# Editing a minibinder against Salmonella PhoP

A phenylalanine sits beside a proline in a loop of PhoP, a virulence transcriptional regulator from Salmonella typhi. This loop and a nearby helix form the site facing a 64-residue, two-helix minibinder. Every structure and outcome here comes from computation rather than from an assay.

Target sequence: MMRVLVVEDNALLRHHLKVQLQDSGHQVDAAEDAREADYYLNEHLPDIAIVDLGLPDEDGLSLIRRWRSSDVSLPVLVLTAREGWQDKVEVLSSGADDYVTKPFHIEEVMARMQALMRRNSGLASQVINISPFQVDLSRRELSVNEEVIKLTAFEYTIMETLIRNNGKVVSKDSLMLQLYPDAELRESHTIDVLMGRLRKKIQAQYPHDVITTVRGQGYLFELR

Starting binder, the first lead: SKEMKKRKLVKDFIEFSQFPLALIQMAYDDESNSIEDVLDSADTNLRYIAEAYKYLLEELDKLN

Here is the predicted structure of the unmutated complex.
Amino acid sequence: MMRVLVVEDNALLRHHLKVQLQDSGHQVDAAEDAREADYYLNEHLPDIAIVDLGLPDEDGLSLIRRWRSSDVSLPVLVLTAREGWQDKVEVLSSGADDYVTKPFHIEEVMARMQALMRRNSGLASQVINISPFQVDLSRRELSVNEEVIKLTAFEYTIMETLIRNNGKVVSKDSLMLQLYPDAELRESHTIDVLMGRLRKKIQAQYPHDVITTVRGQGYLFELR
Amino acid sequence: SKEMKKRKLVKDFIEFSQFPLALIQMAYDDESNSIEDVLDSADTNLRYIAEAYKYLLEELDKLN
């Protein structure tokens, strides 16, 4: 069960999404514009947001950029009518974690939501230490010198995977399987954008390049 | 105004309804689908339109 924020101007689509998500056992807050979305974000602390780009008061990409600049890290799934690769890059560059093109099957929305919300079972609390990096598996947090780096859900999963494979190349296909274990792979270019965002966040707190691109093979985490 | 709100709701319903219809069309266009697959898609998506229409009528009634 998750608390889902749906941001959608169309009252019928908004209602449809709310009903379908509630029938799947989720709690749903449904906002019709950016102002209501901000209210629910701050007052109800949703686990994930589904954002349609066509909002009446503020462009949906502008909303996402504003959330990210304010250190809001919750997973964001975008609904878009655009199918061009440039539009998809723009969506991910705004700080969104994934997207679904319209028209969509609700099952696709659900599958992408589950991938964004991966969590440890909580059976045991464990910390992976590769100094100065620490990964808290139960809290799904990365820290450097005991200072937490705010990552989105997919950024965390990538970093956890790389740290678990310290010193070994991890392929793009393997990373995609970690992000979408039960879903069909659709777009390998998503990894490149997420990797760039991840590097930038790490470099802000640890000014050395710890993630190496091995052309034609994948990515490598290693400390010198 | 109430009339503007009613017109917006109707517009929203018309726009929404095109979405399930497009999913039926996509099911038909996929030549790997049997007729039974297409009819199953139609069953599901027409139900979504009917549910949206019922919701539309309830919301319009609240504005009276």

## Lys8Arg/Phe19Leu/Ala52Leu/Tyr55Gln

Q: What binding outcome is expected from Lys8Arg/Phe19Leu/Ala52Leu/Tyr55Gln?

A: Likely much impaired. In the starting binder, first-helix Lys8 forms a salt bridge with target Asp9, and Phe19 rests against target Leu13, Pro103 and Phe104. On the second helix, Ala52 grazes target Leu12, while Tyr55 covers target Leu12 and His15. The candidate has no reliable placement, and no single edit can be blamed.

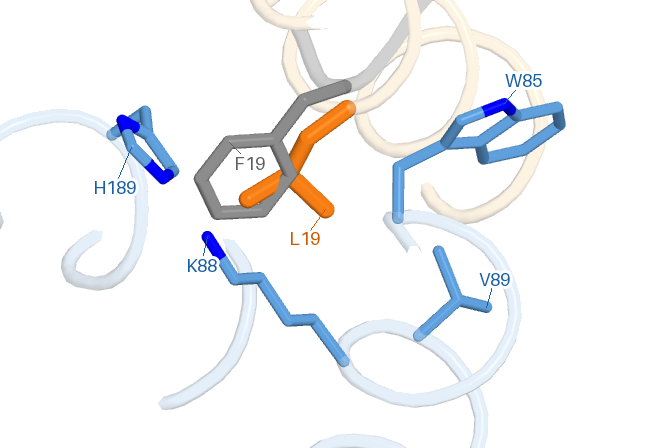
Phe19Leu, with the old binder overlaid on the new pose, shows the old side chain in gray, the new in orange, and target Trp85, Lys88, Val89 and His189 in blue. Each close-up shows one of several predicted models, with close polar atoms joined by dashes; the discussion ignores those that don't recur across predictions.

## Asp12Gln/Phe16Trp/Phe19Leu/Tyr55Leu

Q: With Asp12Gln/Phe16Trp/Phe19Leu/Tyr55Leu, would binding get stronger?

A: No, it is predicted to weaken greatly. Besides Phe19 and Tyr55, this replaces Asp12, which hydrogen-bonds to target Asn10 and Ala11, and Phe16, which lies against target Leu12, Leu13 and His16. The resulting pose is too uncertain to interpret.

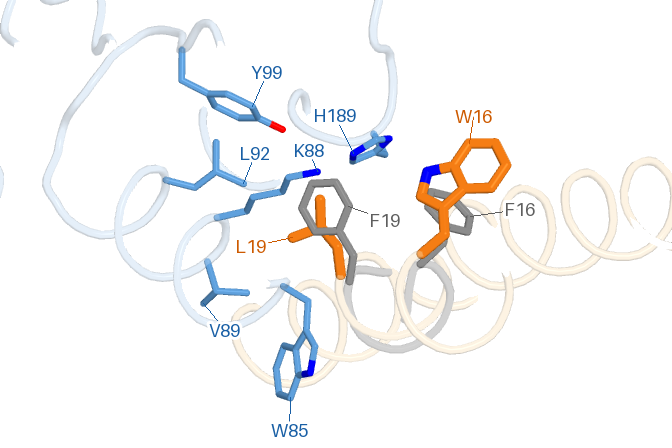
Phe19Leu and Phe16Trp appear near target Trp85, Lys88 and Tyr99, with the old binder overlaid on the new pose.

## Glu59Gln

Q: Will Glu59Gln let the binder engage PhoP more strongly?

A: No, about as strongly, as modelled. This second-helix position makes no lasting target contact, charged or neutral.

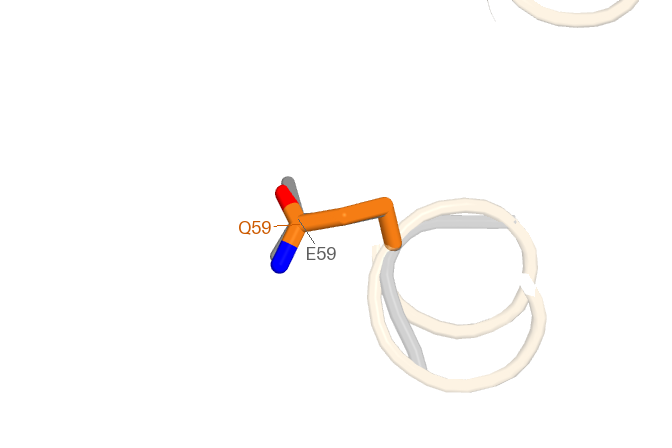
Glu59Gln appears with no target residue nearby.

## Phe19Met

Q: Phe19Met beats the current lead: agree or disagree?

A: Agree, it is predicted to bind better and becomes the current lead. Methionine keeps target Pro103 and Phe104 while giving up Leu13. Its flexible chain may settle more easily against the loop in this design.

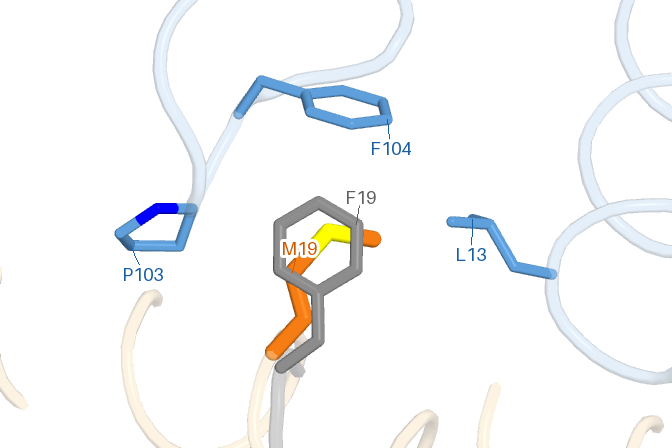
Phe19Met appears beside target Leu13, Pro103 and Phe104.

## Ser34Thr/Leu39Ile/Tyr48Asp/Glu51Leu

Q: Is Ser34Thr/Leu39Ile/Tyr48Asp/Glu51Leu predicted to be the better binder?

A: No, predicted comparable. Second-helix Tyr48 spans target His16 and Gln20, but the shorter aspartate reaches only His16. Binder position 51 loses its light touch on target Gln20, and positions 34 and 39 stay outside the interface. Lys8 gains a hydrogen bond to target Asp9's backbone, perhaps offset as binder Asp12 nears that residue's like charge.

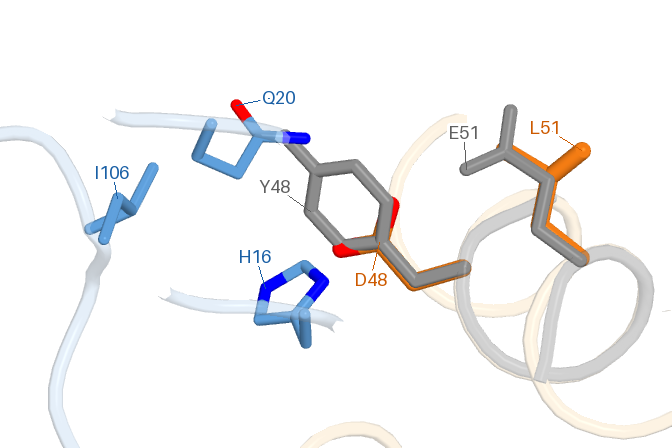
Tyr48Asp and Glu51Leu appear with target His16, Gln20 and Ile106.

## Pro20Lys/Ser34Thr/Tyr48Asp/Ala50Gly

Q: How is Pro20Lys/Ser34Thr/Tyr48Asp/Ala50Gly expected to compare with the current lead?

A: Likely comparable. Position 48 again loses target Gln20, Lys20 brushes target His16, and Thr34 and Gly50 make no steady contact. Ala52 settles against target Leu12, and the same hydrogen bond and charge crowding appear at target Asp9.

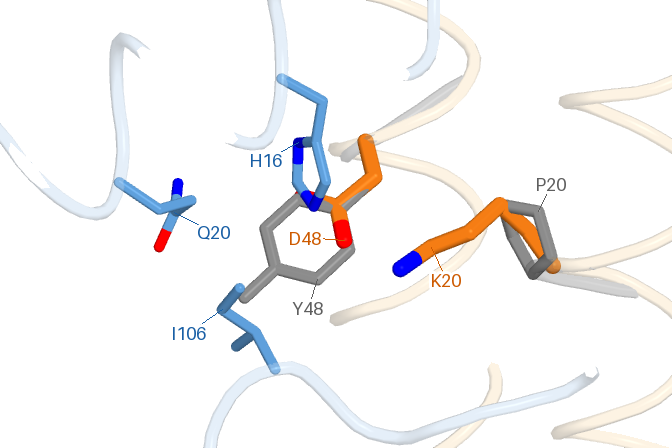
Tyr48Asp and Pro20Lys appear with target His16, Gln20 and Ile106.

## Leu56Ile

Q: If the binder carried Leu56Ile, would binding strengthen?

A: No, it is expected to weaken. Both side chains only graze target Leu12, so contacts do not explain this. Isoleucine's branching near the backbone may suit the second helix less well.

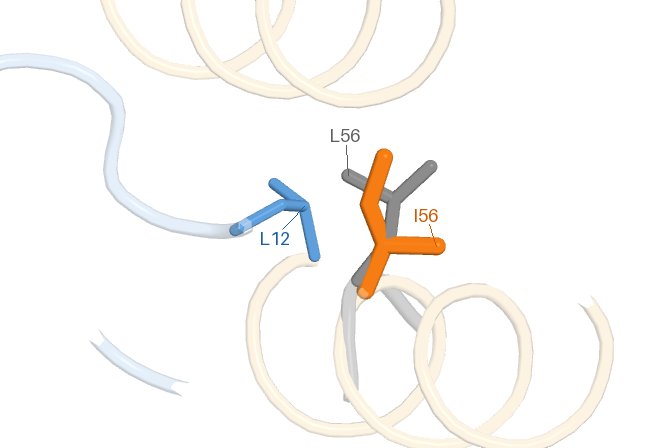
Leu56Ile appears beside target Leu12.

## Val10Ile/Ser32Asp/Tyr48Asp/Glu51Leu

Q: Will Val10Ile/Ser32Asp/Tyr48Asp/Glu51Leu engage PhoP more strongly?

A: No, far less strongly, by prediction. Asp48 scarcely reaches target His16, positions 48 and 51 both lose target Gln20, and Asp12 nears target Asp9 without the extra Lys8 hydrogen bond. Binder positions 10 and 32 lack steady contacts, so any effect from them is probably indirect.

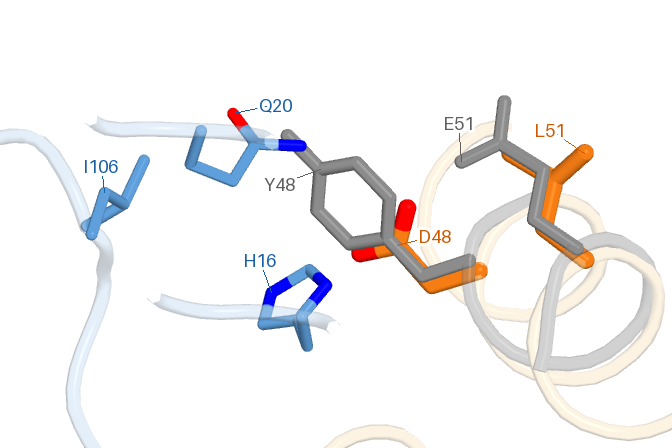
Tyr48Asp and Glu51Leu are drawn with target His16, Gln20 and Ile106.

## Met19Phe/Leu57Lys

Q: Met19Phe/Leu57Lys beats the current lead: agree or disagree?

A: Disagree; predicted binding is about equal. Phenylalanine meets target Pro103 and Phe104 as methionine does, and second-helix position 57 stays off the interface.

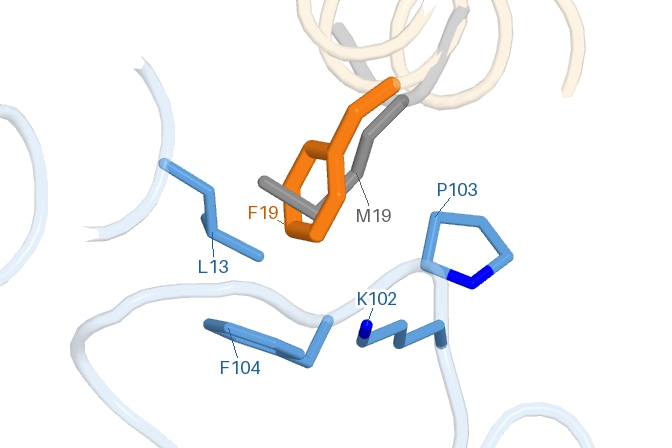
Met19Phe appears with target Leu13, Lys102, Pro103 and Phe104.

## Tyr48Asp

Q: Is Tyr48Asp alone predicted to make a better binder?

A: No, predicted worse. Aspartate keeps target His16 but loses Gln20, suggesting that tyrosine's long, flat side chain is useful across this helix. Companion edits may mask that cost in the earlier comparable candidates.

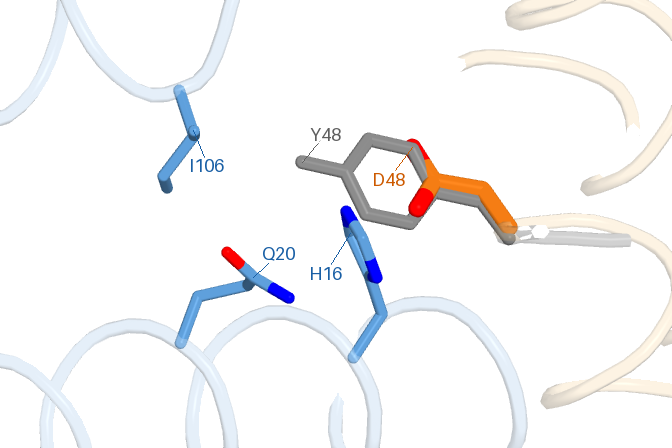
Tyr48Asp appears with target His16, Gln20 and Ile106.

## Met19Gln/Glu51Asp

Q: What binding outcome is expected from Met19Gln/Glu51Asp?

A: Likely improved, and both edits enter the current lead. Glutamine, polar but similar in length to methionine, still lies against target Pro103 and Phe104. The shorter Asp51 loses a faint contact with target Gln20. These contacts do not explain the gain, and neither edit can claim it alone.

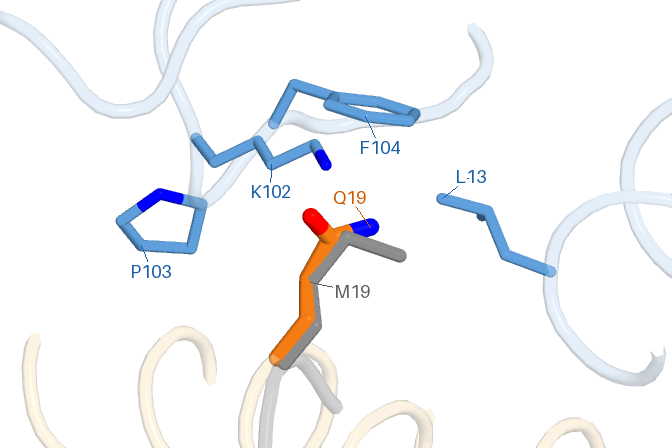
Met19Gln appears with target Leu13, Lys102, Pro103 and Phe104.

## Gln19Phe

Q: With Gln19Phe, would binding get stronger?

A: No, it is predicted to weaken. The ring keeps target Pro103 and Phe104 and adds Lys102, so wider contact does not guarantee a better result.

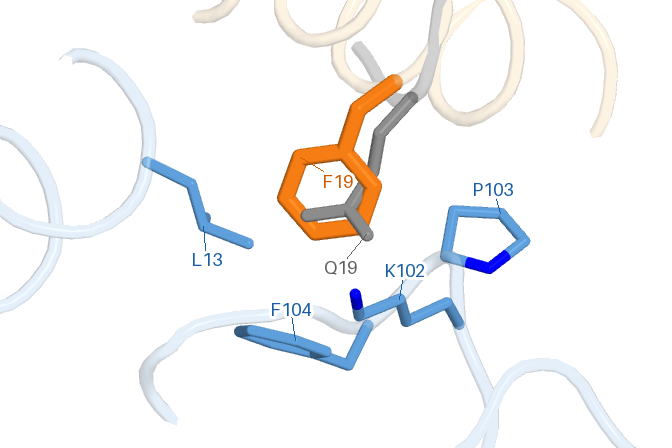
Gln19Phe appears with target Leu13, Lys102, Pro103 and Phe104.

## Phe16Met

Q: Will Phe16Met let the binder engage more strongly?

A: No, far less strongly, as modelled. First-helix Phe16 bridges target Leu12, Leu13 and His16, and with methionine the binder finds no dependable pose. This patch seems to need a broad, rigid ring as well as hydrophobicity.

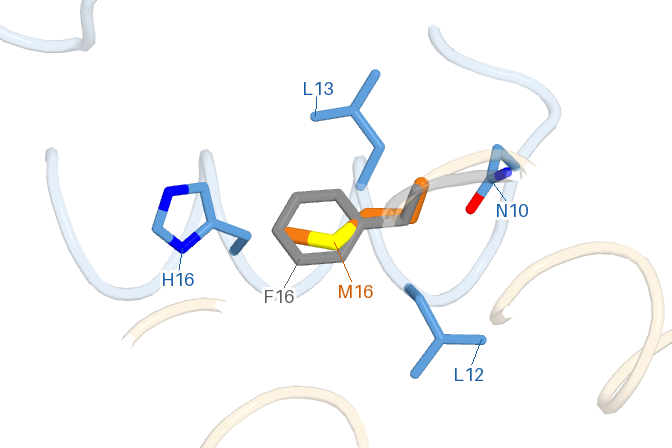
Phe16Met appears with target Asn10, Leu12, Leu13 and His16.

## Gln19Phe/Pro20Leu/Glu31Gly/Leu57Lys

Q: Gln19Phe/Pro20Leu/Glu31Gly/Leu57Lys beats the current lead: agree or disagree?

A: Agree, it is predicted to bind better, and all four edits carry forward. Phe19 meets target Lys102, Pro103 and Phe104, and Lys8 gains a hydrogen bond to target Asp9's backbone. Leu20, loop residue Gly31 and Lys57 make no steady contact. Since Gln19Phe alone is unfavorable, they probably help indirectly, perhaps because removing proline makes the first helix more regular.

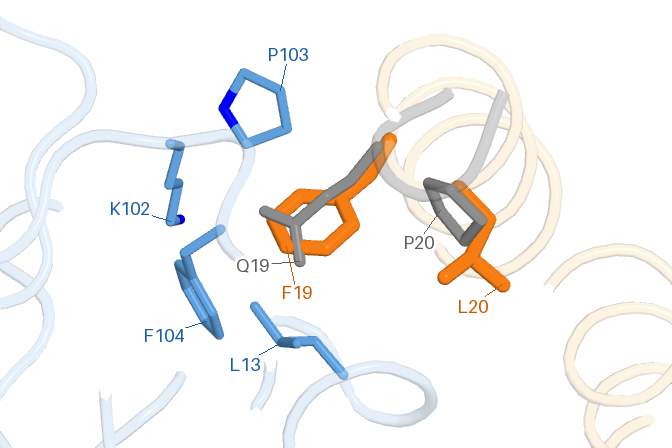
Gln19Phe and Pro20Leu appear with target Leu13, Lys102, Pro103 and Phe104.

## Gln18Lys/Phe19Met/Tyr48Asp/Lys57Ile

Q: Is Gln18Lys/Phe19Met/Tyr48Asp/Lys57Ile predicted to be the better binder?

A: No, predicted comparable. Met19 preserves the ring's loop contacts, Asp48 loses target Gln20, and binder positions 18 and 57 remain outside the interface. Nothing in the contacts shows what offsets the missing tyrosine.

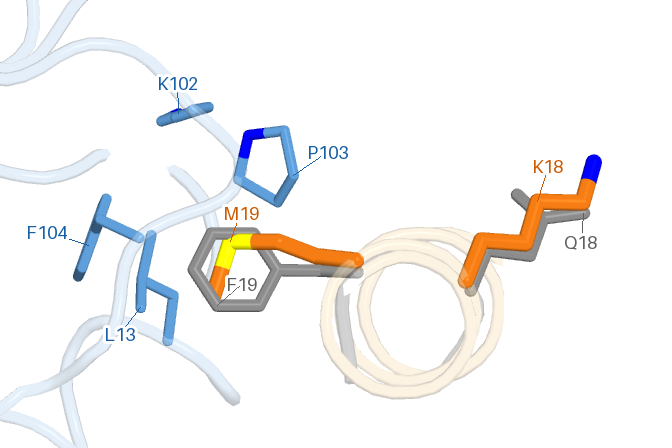
Phe19Met and Gln18Lys appear with target Leu13, Lys102, Pro103 and Phe104.

## Phe19Ile/Tyr48Leu

Q: How is Phe19Ile/Tyr48Leu expected to affect binding?

A: It is likely much impaired. Ile19 holds target Pro103 but loses Lys102 and Phe104, while Leu48 holds target His16 but loses Gln20. Both branched replacements seem to lack reach, though their effects cannot be separated. Binder Asp12 also nears target Asp9.

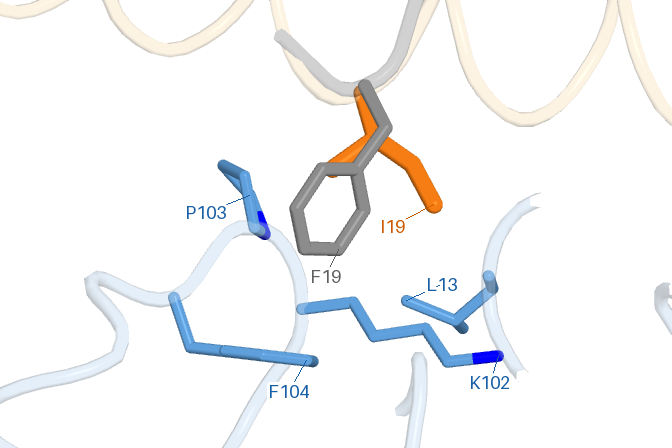
Phe19Ile appears with target Leu13, Lys102, Pro103 and Phe104.

## Phe16Ala

Q: If the binder carried Phe16Ala, would binding strengthen?

A: No, it is predicted to weaken sharply. Alanine retains only target Leu12. Phe19 and Leu20 pick up target Leu13 and His16 respectively, apparently without making up for the ring. Lys8 loses its hydrogen bond to target Asp9's backbone, and binder Asp12 crowds that residue's charge.

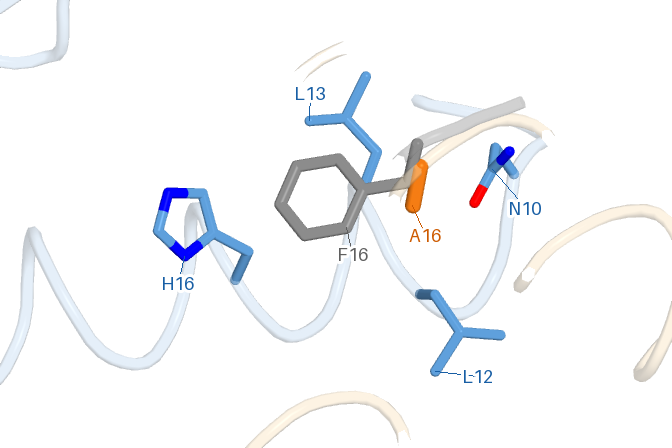
Phe16Ala appears with target Asn10, Leu12, Leu13 and His16.

## Glu3Arg/Asp29Glu

Q: Will Glu3Arg/Asp29Glu engage PhoP more strongly?

A: No, about as strongly, by prediction. The charge reversal and the longer acid sit at opposite ends of the first helix, neither in steady contact with PhoP.

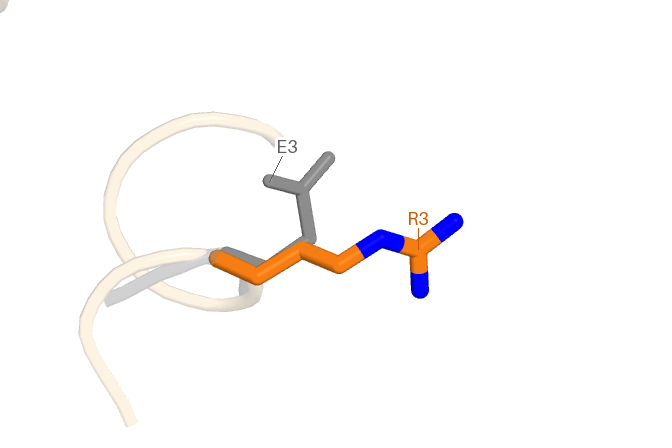
Glu3Arg appears with no target residue nearby.

## Phe19Tyr/Tyr55Gln

Q: Phe19Tyr/Tyr55Gln beats the current lead: agree or disagree?

A: Disagree; it is predicted to bind far worse. Tyr19 hydrogen-bonds to target Phe104's backbone and trades target Lys102 for Leu13, but binder Leu23 loses target Pro103, Phe104 and His105. Gln55 loses target His15 and only skims Leu12, which binder Ala52 now meets. Asp12 again nears target Asp9. The lost packing plausibly outweighs the new bond, with either edit potentially responsible.

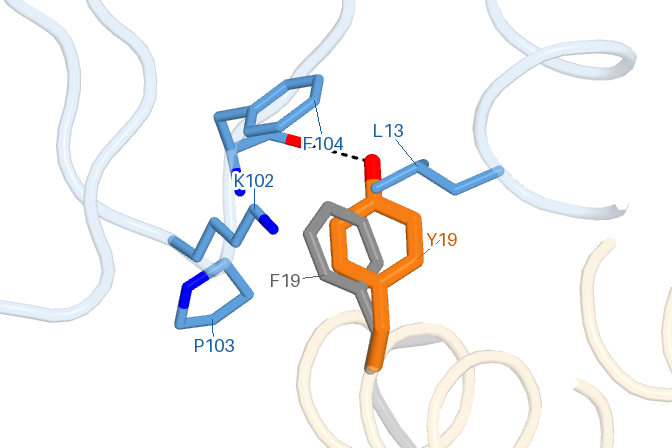
Phe19Tyr appears with target Leu13, Lys102, Pro103 and Phe104.

## Pro20Leu/Glu31Gly/Glu51Asp/Leu57Lys

The best design overall carries these four net edits and is predicted to bind far better than the start, with a confidently modelled interface.

Final sequence: SKEMKKRKLVKDFIEFSQFLLALIQMAYDDGSNSIEDVLDSADTNLRYIADAYKYLKEELDKLN

None of the four steadily touches PhoP, so their benefit appears indirect. Compared with the start, Lys8 adds a hydrogen bond to target Asp9's backbone, Met26 meets target Pro103, and Phe19 exchanges target Leu13 for Lys102.

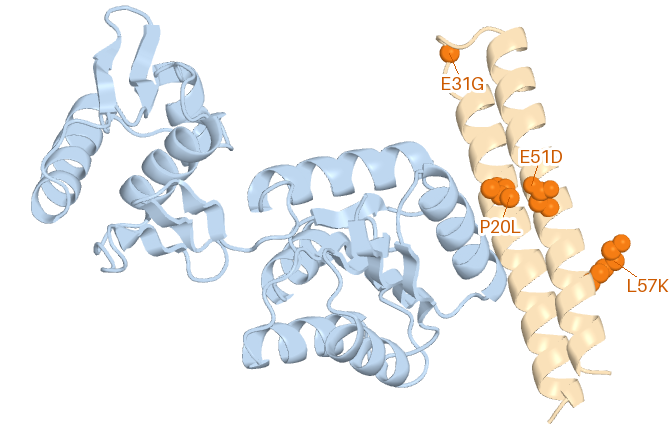
The final complex shows the target in pale blue, the binder in pale orange, and side chains that differ from the start as orange spheres.

## What does PhoP want from a binder?

The predictions favor phenylalanine at binder position 16, against target Leu12, Leu13 and His16. They also favor Tyr48 across target His16 and Gln20 and, less certainly because it is never edited alone, Tyr55 over target Leu12 and His15. Lys8 and Asp12 supply polar contacts to target Asp9, Asn10 and Ala11.

Around target Pro103 and Phe104, the favored surface combines nonpolar Ala22, Leu23 and Met26 with a long side chain at position 19. Methionine and glutamine each beat phenylalanine in direct comparisons, yet phenylalanine serves in the final design, so context matters.

The predictions argue against methionine or alanine at binder position 16, aspartate at 48, isoleucine at 56, and replacing several interface aromatics together. Once that packing is in place, positions outside the interface are worth exploring.